Tuning a nanobody against a Giovannonibacteria protein

The nanobody covers a patch of helix and adjoining strand on its target, an ATPase/histidine kinase/DNA gyrase B/HSP90 domain protein from Candidatus Giovannonibacteria. The sequence shown may be a single domain.

Target: MKKILIIDDDRDFSRLLIGLLSKKYKIFAAYDGEEGLLKTNEIKPDLIILDLKMPKMNGIEFLKKIQTGNQTGELPIPILIVSNLDDTEKISEGIALGVRGYIIKSEENFLTIEQDIDRILL

Starting nanobody: QVQLQESGGGLVQAGGSLRLSCAASAANISKYLFGWYRQAPGKERAAAAAASPNGKSTAADSVKGRFTISRDNAKNTVYLQMNSLKPEDTAVYYCAAGDPRRPGPVYWGQGTQVTVSS

Predicted starting complex, target first:
């Protein structure tokens, strides 16, 4: 069963994703970028779902730390950004850092989020 | 649906320059996120540069200072200026786009080959 790590300080959003995805995937959660780094190393997930706005260490800082720790200079794991619409500058920065894609947080996009994840993992 | 067509690839000697173009059709792209990606032989496709709708841009570390993404909204076209080219820049280069209000990026060009000889 493929493993997904959700890194997002919004606990309600993480609970929603767990409810949508747990039948098909093994889901882990972290609630800030520092916890996300530790759990990435511990769990070695097959996909990271990453929010850009978080306390302590934001999503762009997380991406830079994971990229710097990888000797190829590339992201070692597929990463999918989840973000609010007004973060388009940070989304483009994440793309240049090598993320696989992005999803804007909305009810419409969450209706299809499993399909988007399946395209990455299956 | 947005259609993307890359052009401007070819053979160039190390230290040279190329400018790639990505012409978009079927939609006005002024509000889109854009990226240039590349796939070298035996490697996975990787981002080289990306730009937000308001013109802020970022290059990947491997090409920082050498590659610049830009756009001309009047021509519905995005560019990648590639300077100080190295043999390791040899790859198929793809333009990609996404509407920031939808999951993306979802629109991809067919790719253009860039070959840098030593």
């Amino acid at each position: 069963m493929k493993k997904i790590l959700i890194i997002d300080d919004d606990r309600d959003f993480s609970r929603l994703l767990i409810g949508l995805l747990s039948k098909k995937y093994k889901i882990f959660a972290a609630y800030d970028g520092e916890e996300g780094l530790l759990k990435t190393n511990e769990i070695k997930p097959d996909l990271i779902i990453l929010d850009l706005k978080m306390p302590k260490m934001n999503g762009i800082e997380f991406l830079k730390k994971i990229q710097t720790g990888n000797q190829t200079g590339e992201l070692p794991i597929p990463i999918l950004i989840v973000s609010n619409l007004d973060d388009t500058e940070k989304i483009s920065e994440g793309i240049a850092l090598g993320v696989r894609g992005y999803i804007i947080k909305s009810e419409e996009n969450f209706l299809t989020i499993e399909q988007d994840i399946d395209r990455i993992l299956l | 649906q947005v259609q993307l067509q890359e052009s401007g690839g070819g053979l160039v000697q190390a230290g040279g320059s190329l400018r790639l173009s990505c012409a978009a059709s079927a939609a006005n792209i002024s509000k889109y996120l854009f990226g240039w990606y590349r796939q070298a032989p035996g490697k996975e496709r990787a981002a080289a540069a990306a730009a937000s709708p308001n013109g802020k841009s970022t290059a990947a570390d491997s090409v920082k200072g050498r590659f610049t993404i830009s756009r001309d909204n009047a021509k519905n076209t995005v560019y990648l200026q590639m300077n100080s080219l190295k043999p390791e820049d040899t790859a198929v280069y793809y333009c990609a786009a996404g509407d920031p209000r939808r999951p993306g990026p979802v629109y991809w060009g067919q790719g253009t080959q860039v070959t840098v000889s030593s």

Numbering runs sequentially along each chain and follows no antibody scheme. The nanobody's CDR1, CDR2 and framework lie against the target's helix around T88 to A96, while CDR3 meets the strand carrying Y102. All structures and outcomes here are computed, and none is confirmed by experiment. Each variant mutates the nanobody and is compared with the parent sequence, the best design so far.

1. In CDR2, S52 touches the target's E89, and in CDR3 the backbone of D99 hydrogen-bonds to the target's Y102. What do S52M and D99M do together? Prediction: The variant ranks lower. It has no reliable pose, so contacts cannot explain why.

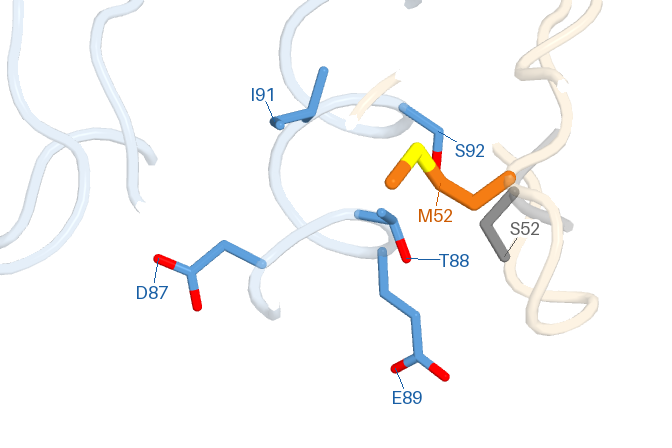
S52M, laid onto the parent's pose near target T88, E89 and S92, with the old side chain gray, the new one orange and target residues blue. Throughout, dashed lines are the polar contacts of just the one model drawn; a bond that most other predictions lack is treated as absent in the text.

2. K56 in CDR2 rests against the target's E89, and P103 in CDR3 against its I103 and N109. How do K56L and P103D fare? Prediction: The variant is expected to be a weaker binder. Its placement is uncertain, but losing a positive charge near glutamate or putting an acid beside isoleucine could each hurt.

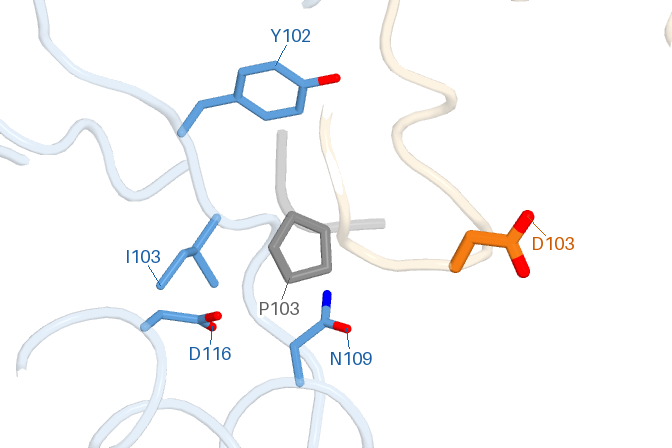
P103D, laid onto the parent's pose near target I103 and N109.

3. L33 in CDR1 contacts the target's T88, I91 and Y102, the residue that D99 also bonds to. What follows from L33V with D99F? Prediction: This pair ranks far lower. No dependable complex emerges, and the two effects cannot be separated.

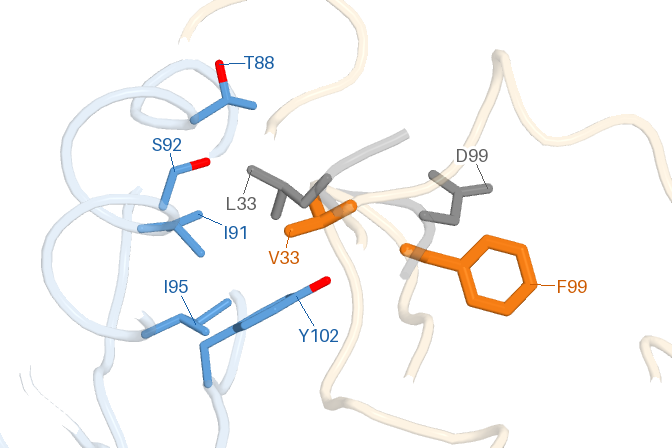
L33V and D99F with target T88, I91 and Y102.

4. T58 in CDR2 lies against E93 and A96 on the target's helix. What does T58F change? Prediction: The variant is predicted to bind far better and becomes the parent sequence. F58 covers the target's E89, S92 and E93, and the nanobody's S52 gains a backbone hydrogen bond to S92. The broad ring probably suits this surface because glutamates offer nonpolar stems beneath their charged tips.

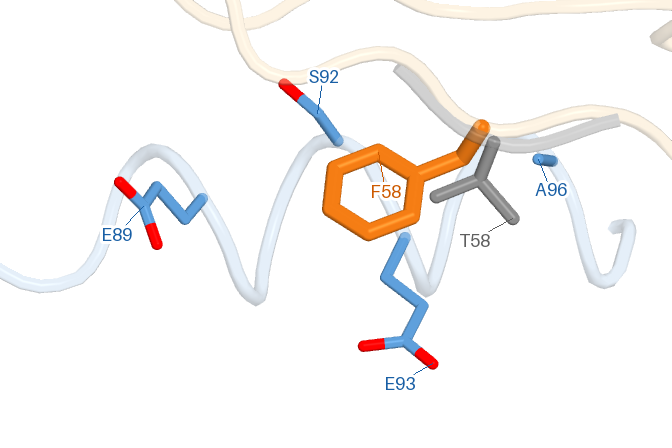
T58F with target E89, S92, E93 and A96.

5. With F58 lying across the target's E89, S92 and E93, does the added hydroxyl of F58Y matter? Prediction: The rank is about the same, and F58 stays. Tyrosine touches the same residues, suggesting that the ring does the work.

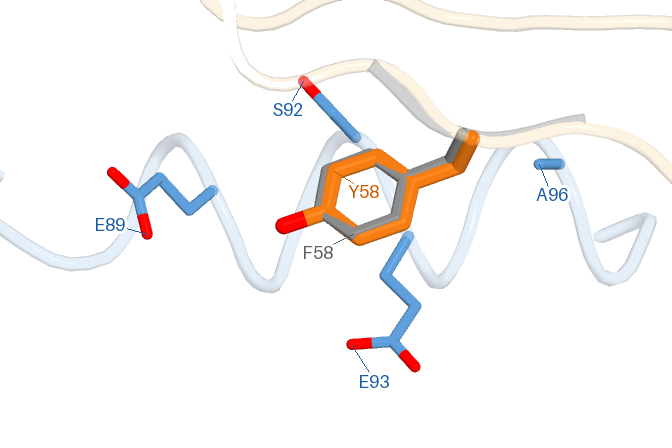
F58Y with target E89, S92 and E93.

6. The target's E89 and E93, both touching F58, are acidic. How does the positive charge of F58R fare? Prediction: The variant is expected to be a weaker binder. R58 forms salt bridges with both glutamates, but the nanobody's N54 loses E89 and S52 loses its bond to S92. Exposed charge pairs compete with water and apparently cannot replace the ring's packing.

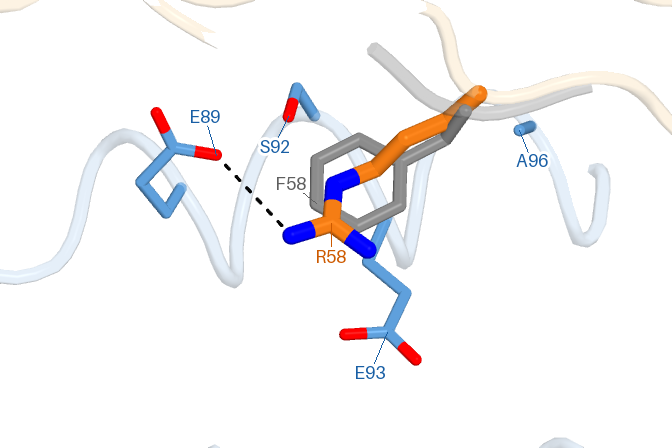
F58R with target E89, S92 and E93.

7. In CDR3, P100 touches the target's T88, and the backbone of R101 bonds to its N109. What about P100G with R101H? Prediction: The variant ranks higher, and both mutations carry forward. G100 pairs backbone to backbone with the target's I104 and bonds to N109, as does H101. The nanobody's K56 also gains a salt bridge to E89. Glycine may let the loop settle against the strand, although neither mutation is tested alone.

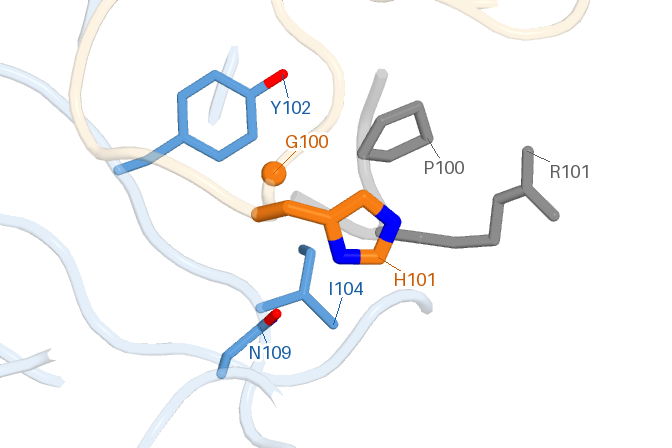
P100G and R101H, with the old binder laid onto the new pose, near target Y102, I104 and N109.

8. L33 sits against the target's T88, I91 and Y102, while H101 bonds to its N109. Where do L33I and H101S lead? Prediction: The variant is predicted to bind better and becomes the parent sequence. I33 keeps leucine's contacts and adds the target's S92, whereas S101 only grazes N109. Isoleucine may fit the helix more closely, but either mutation could account for the gain.

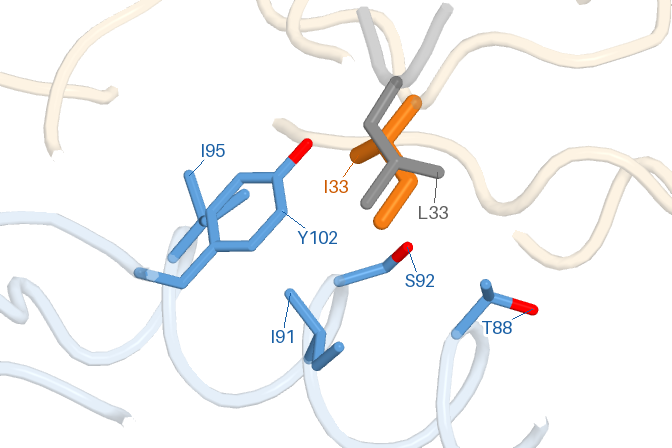
L33I with target T88, I91, S92 and Y102.

9. F58 covers the target's E89, S92 and E93, and the backbone of G100 bonds to its Y102, I104 and N109. What happens with F58H and G100L? Prediction: The variant ranks far lower. H58 stays on the helix and bonds to the backbone of E89. L100 touches the target's L85, Y102 and I104 but makes none of glycine's hydrogen bonds, so its bulk may displace the loop.

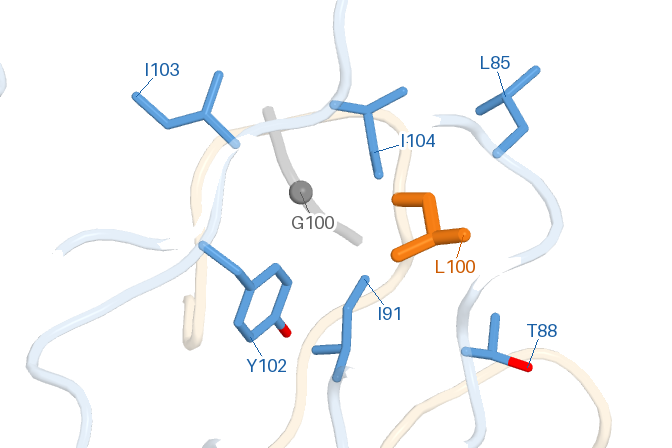
G100L with target L85, Y102 and I104.

10. I33 contacts the target's T88, I91, S92 and Y102, and P53 in CDR2 touches T88. How do I33H and P53R compare? Prediction: A weaker binder is expected. H33 bonds to Y102 but loses S92, while R53 reaches the target's L85 and makes a backbone bond to T88. Polar side chains may be poorly suited to sitting beside I91 and L85.

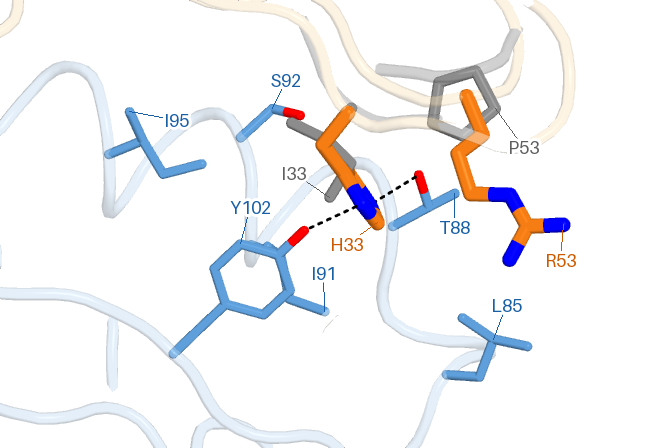
I33H and P53R with target L85, T88, I91 and Y102.

11. F58 packs against the target's helix, and G100 bonds to its strand. What is the effect of F58N with G100L? Prediction: The variant is predicted to bind far worse. N58 keeps the target's S92 and E93 but loses E89. L100 again trades backbone bonds for packing, and the nanobody's G98 and D99 lose their bonds to the target's Y102. Both sites plausibly contribute.

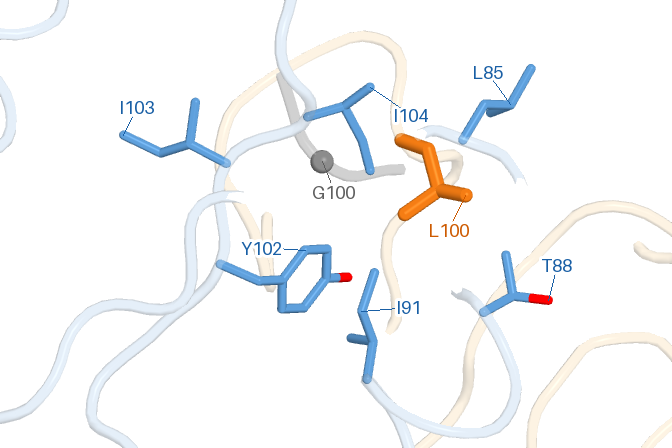
G100L with target L85, T88, Y102 and I104.

12. I33 lies beside the target's I91 and Y102, while S52 touches its E89 and bonds to S92. What do I33E and S52Q bring? Prediction: The rank falls far below that of the parent sequence. With no trustworthy pose, the cause is open, though burying a charge at position 33 would probably be costly.

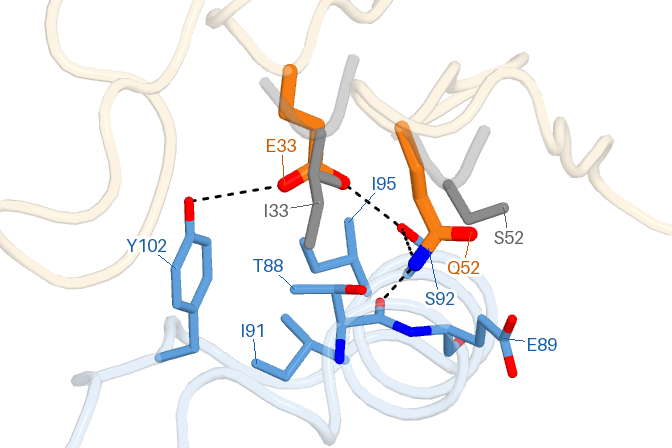
I33E and S52Q with target E89, I91, S92 and Y102.

13. F58 spans the target's E89, S92 and E93, and the backbone of G98 in CDR3 bonds to its Y102. How do F58M and G98P fare? Prediction: The variant ranks lower. M58 misses E89, and P98 touches Y102 without bonding to it. Methionine lacks a flat face, and proline restricts the backbone and has no amide hydrogen, so either may be responsible.

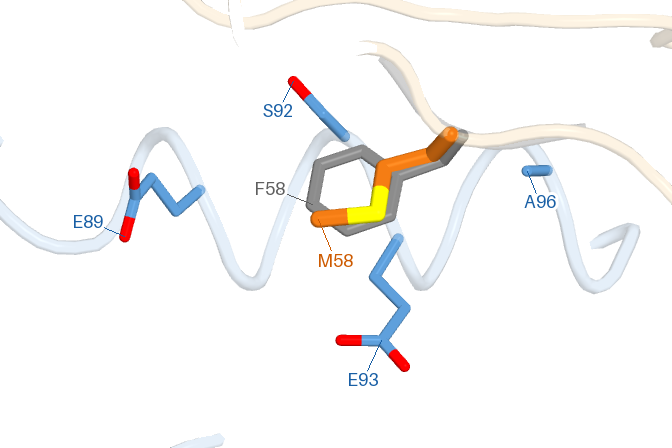
F58M with target E89, S92 and E93.

14. P53 touches the target's T88, and G100 bonds to its Y102, I104 and N109. What about P53L with G100L? Prediction: A far weaker binder is expected. L53 still touches T88, but L100 again lacks the backbone bonds. Three large losses now share G100L, one with F58 intact, which points toward the leucine without isolating it.

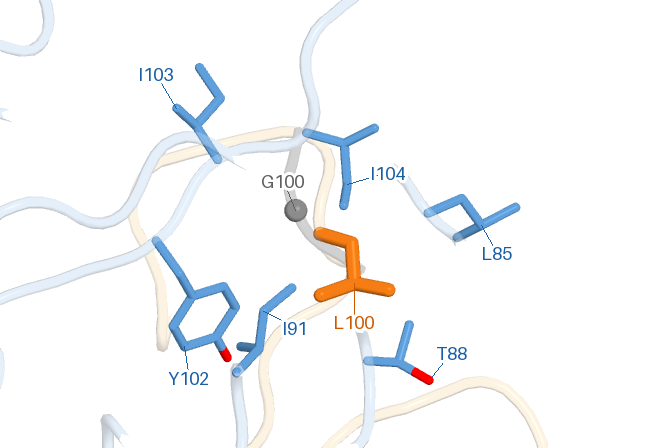
G100L with target Y102, I103 and I104.

15. S52 meets the target's E89 and S92, while S101 only brushes its N109. Do S52D and S101N make a difference? Prediction: The rank is essentially unchanged, and the parent sequence stays. D52 adds hydrogen bonds to the target's T88 and the backbone of E89, and N101 bonds to N109. The nanobody's D99 and G100 lose their bonds to the target's Y102, so gains and losses may cancel.

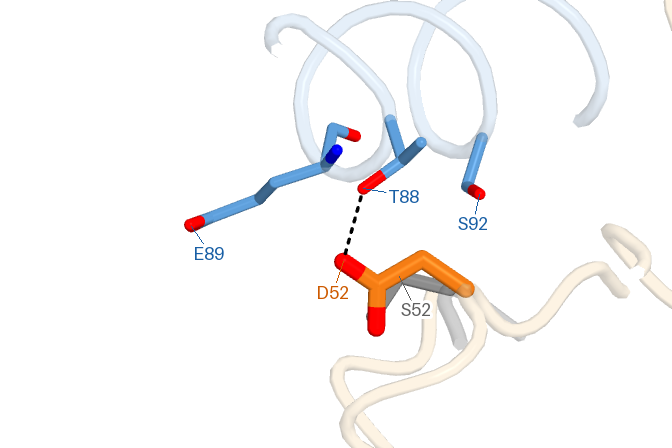
S52D with target T88, E89 and S92.

16. S101 skims the target's N109, and P103 contacts its L80, I103 and D116 while pairing with the backbone of Y102. What results from S101H with P103F? Prediction: The variant is predicted to bind far worse. H101 makes a backbone bond to N109 and F103 keeps proline's packing partners, but the nanobody's residues 98, 99, 100 and 103 all lose their bonds to the target's Y102. An earlier parent sequence tolerates H101, so a loop reshaped by P103F is the likelier cause.

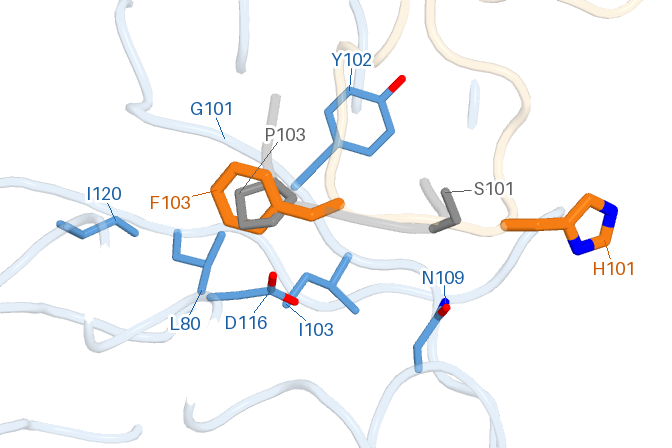
P103F and S101H with target L80, Y102, I103, N109 and D116.

The best design is variant 8, which carries L33I, T58F, P100G and R101S. It ranks far higher than the start, and its interface is modelled with confidence.

Final nanobody: QVQLQESGGGLVQAGGSLRLSCAASAANISKYIFGWYRQAPGKERAAAAAASPNGKSFAADSVKGRFTISRDNAKNTVYLQMNSLKPEDTAVYYCAAGDGSRPGPVYWGQGTQVTVSS

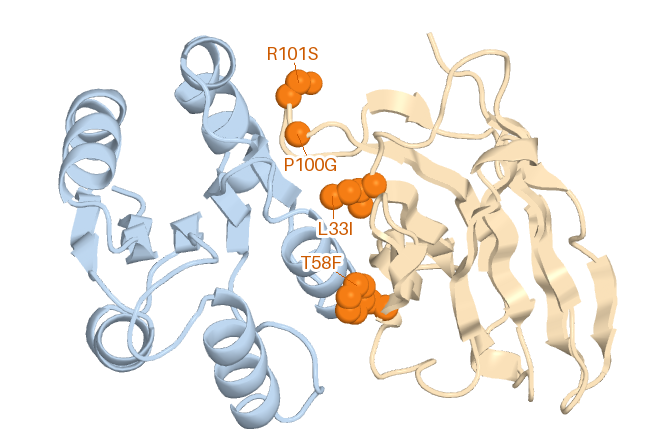
The final complex, with the target pale blue, the nanobody pale orange and side chains that differ from the start as orange spheres.

On the target's helix, the predictions favor broad packing. The clearest preference is for phenylalanine or tyrosine at nanobody position 58, across the target's E89, S92 and E93, where arginine does worse despite its salt bridges. The best design also sets a branched hydrophobic residue, I33, against the target's I91 and Y102, small alanines at 47 and 50 against I95, and K56 beside E89.

Along the target's strand, the predictions favor a CDR3 that bonds through its backbone, with G98 and P103 meeting the target's Y102 and G100 pairing with its I104. Nanobody position 101 appears more forgiving. Avoid bulk at 100, replacing the proline at 103, and polar or charged residues at 33, bearing in mind that these warnings come from paired mutations.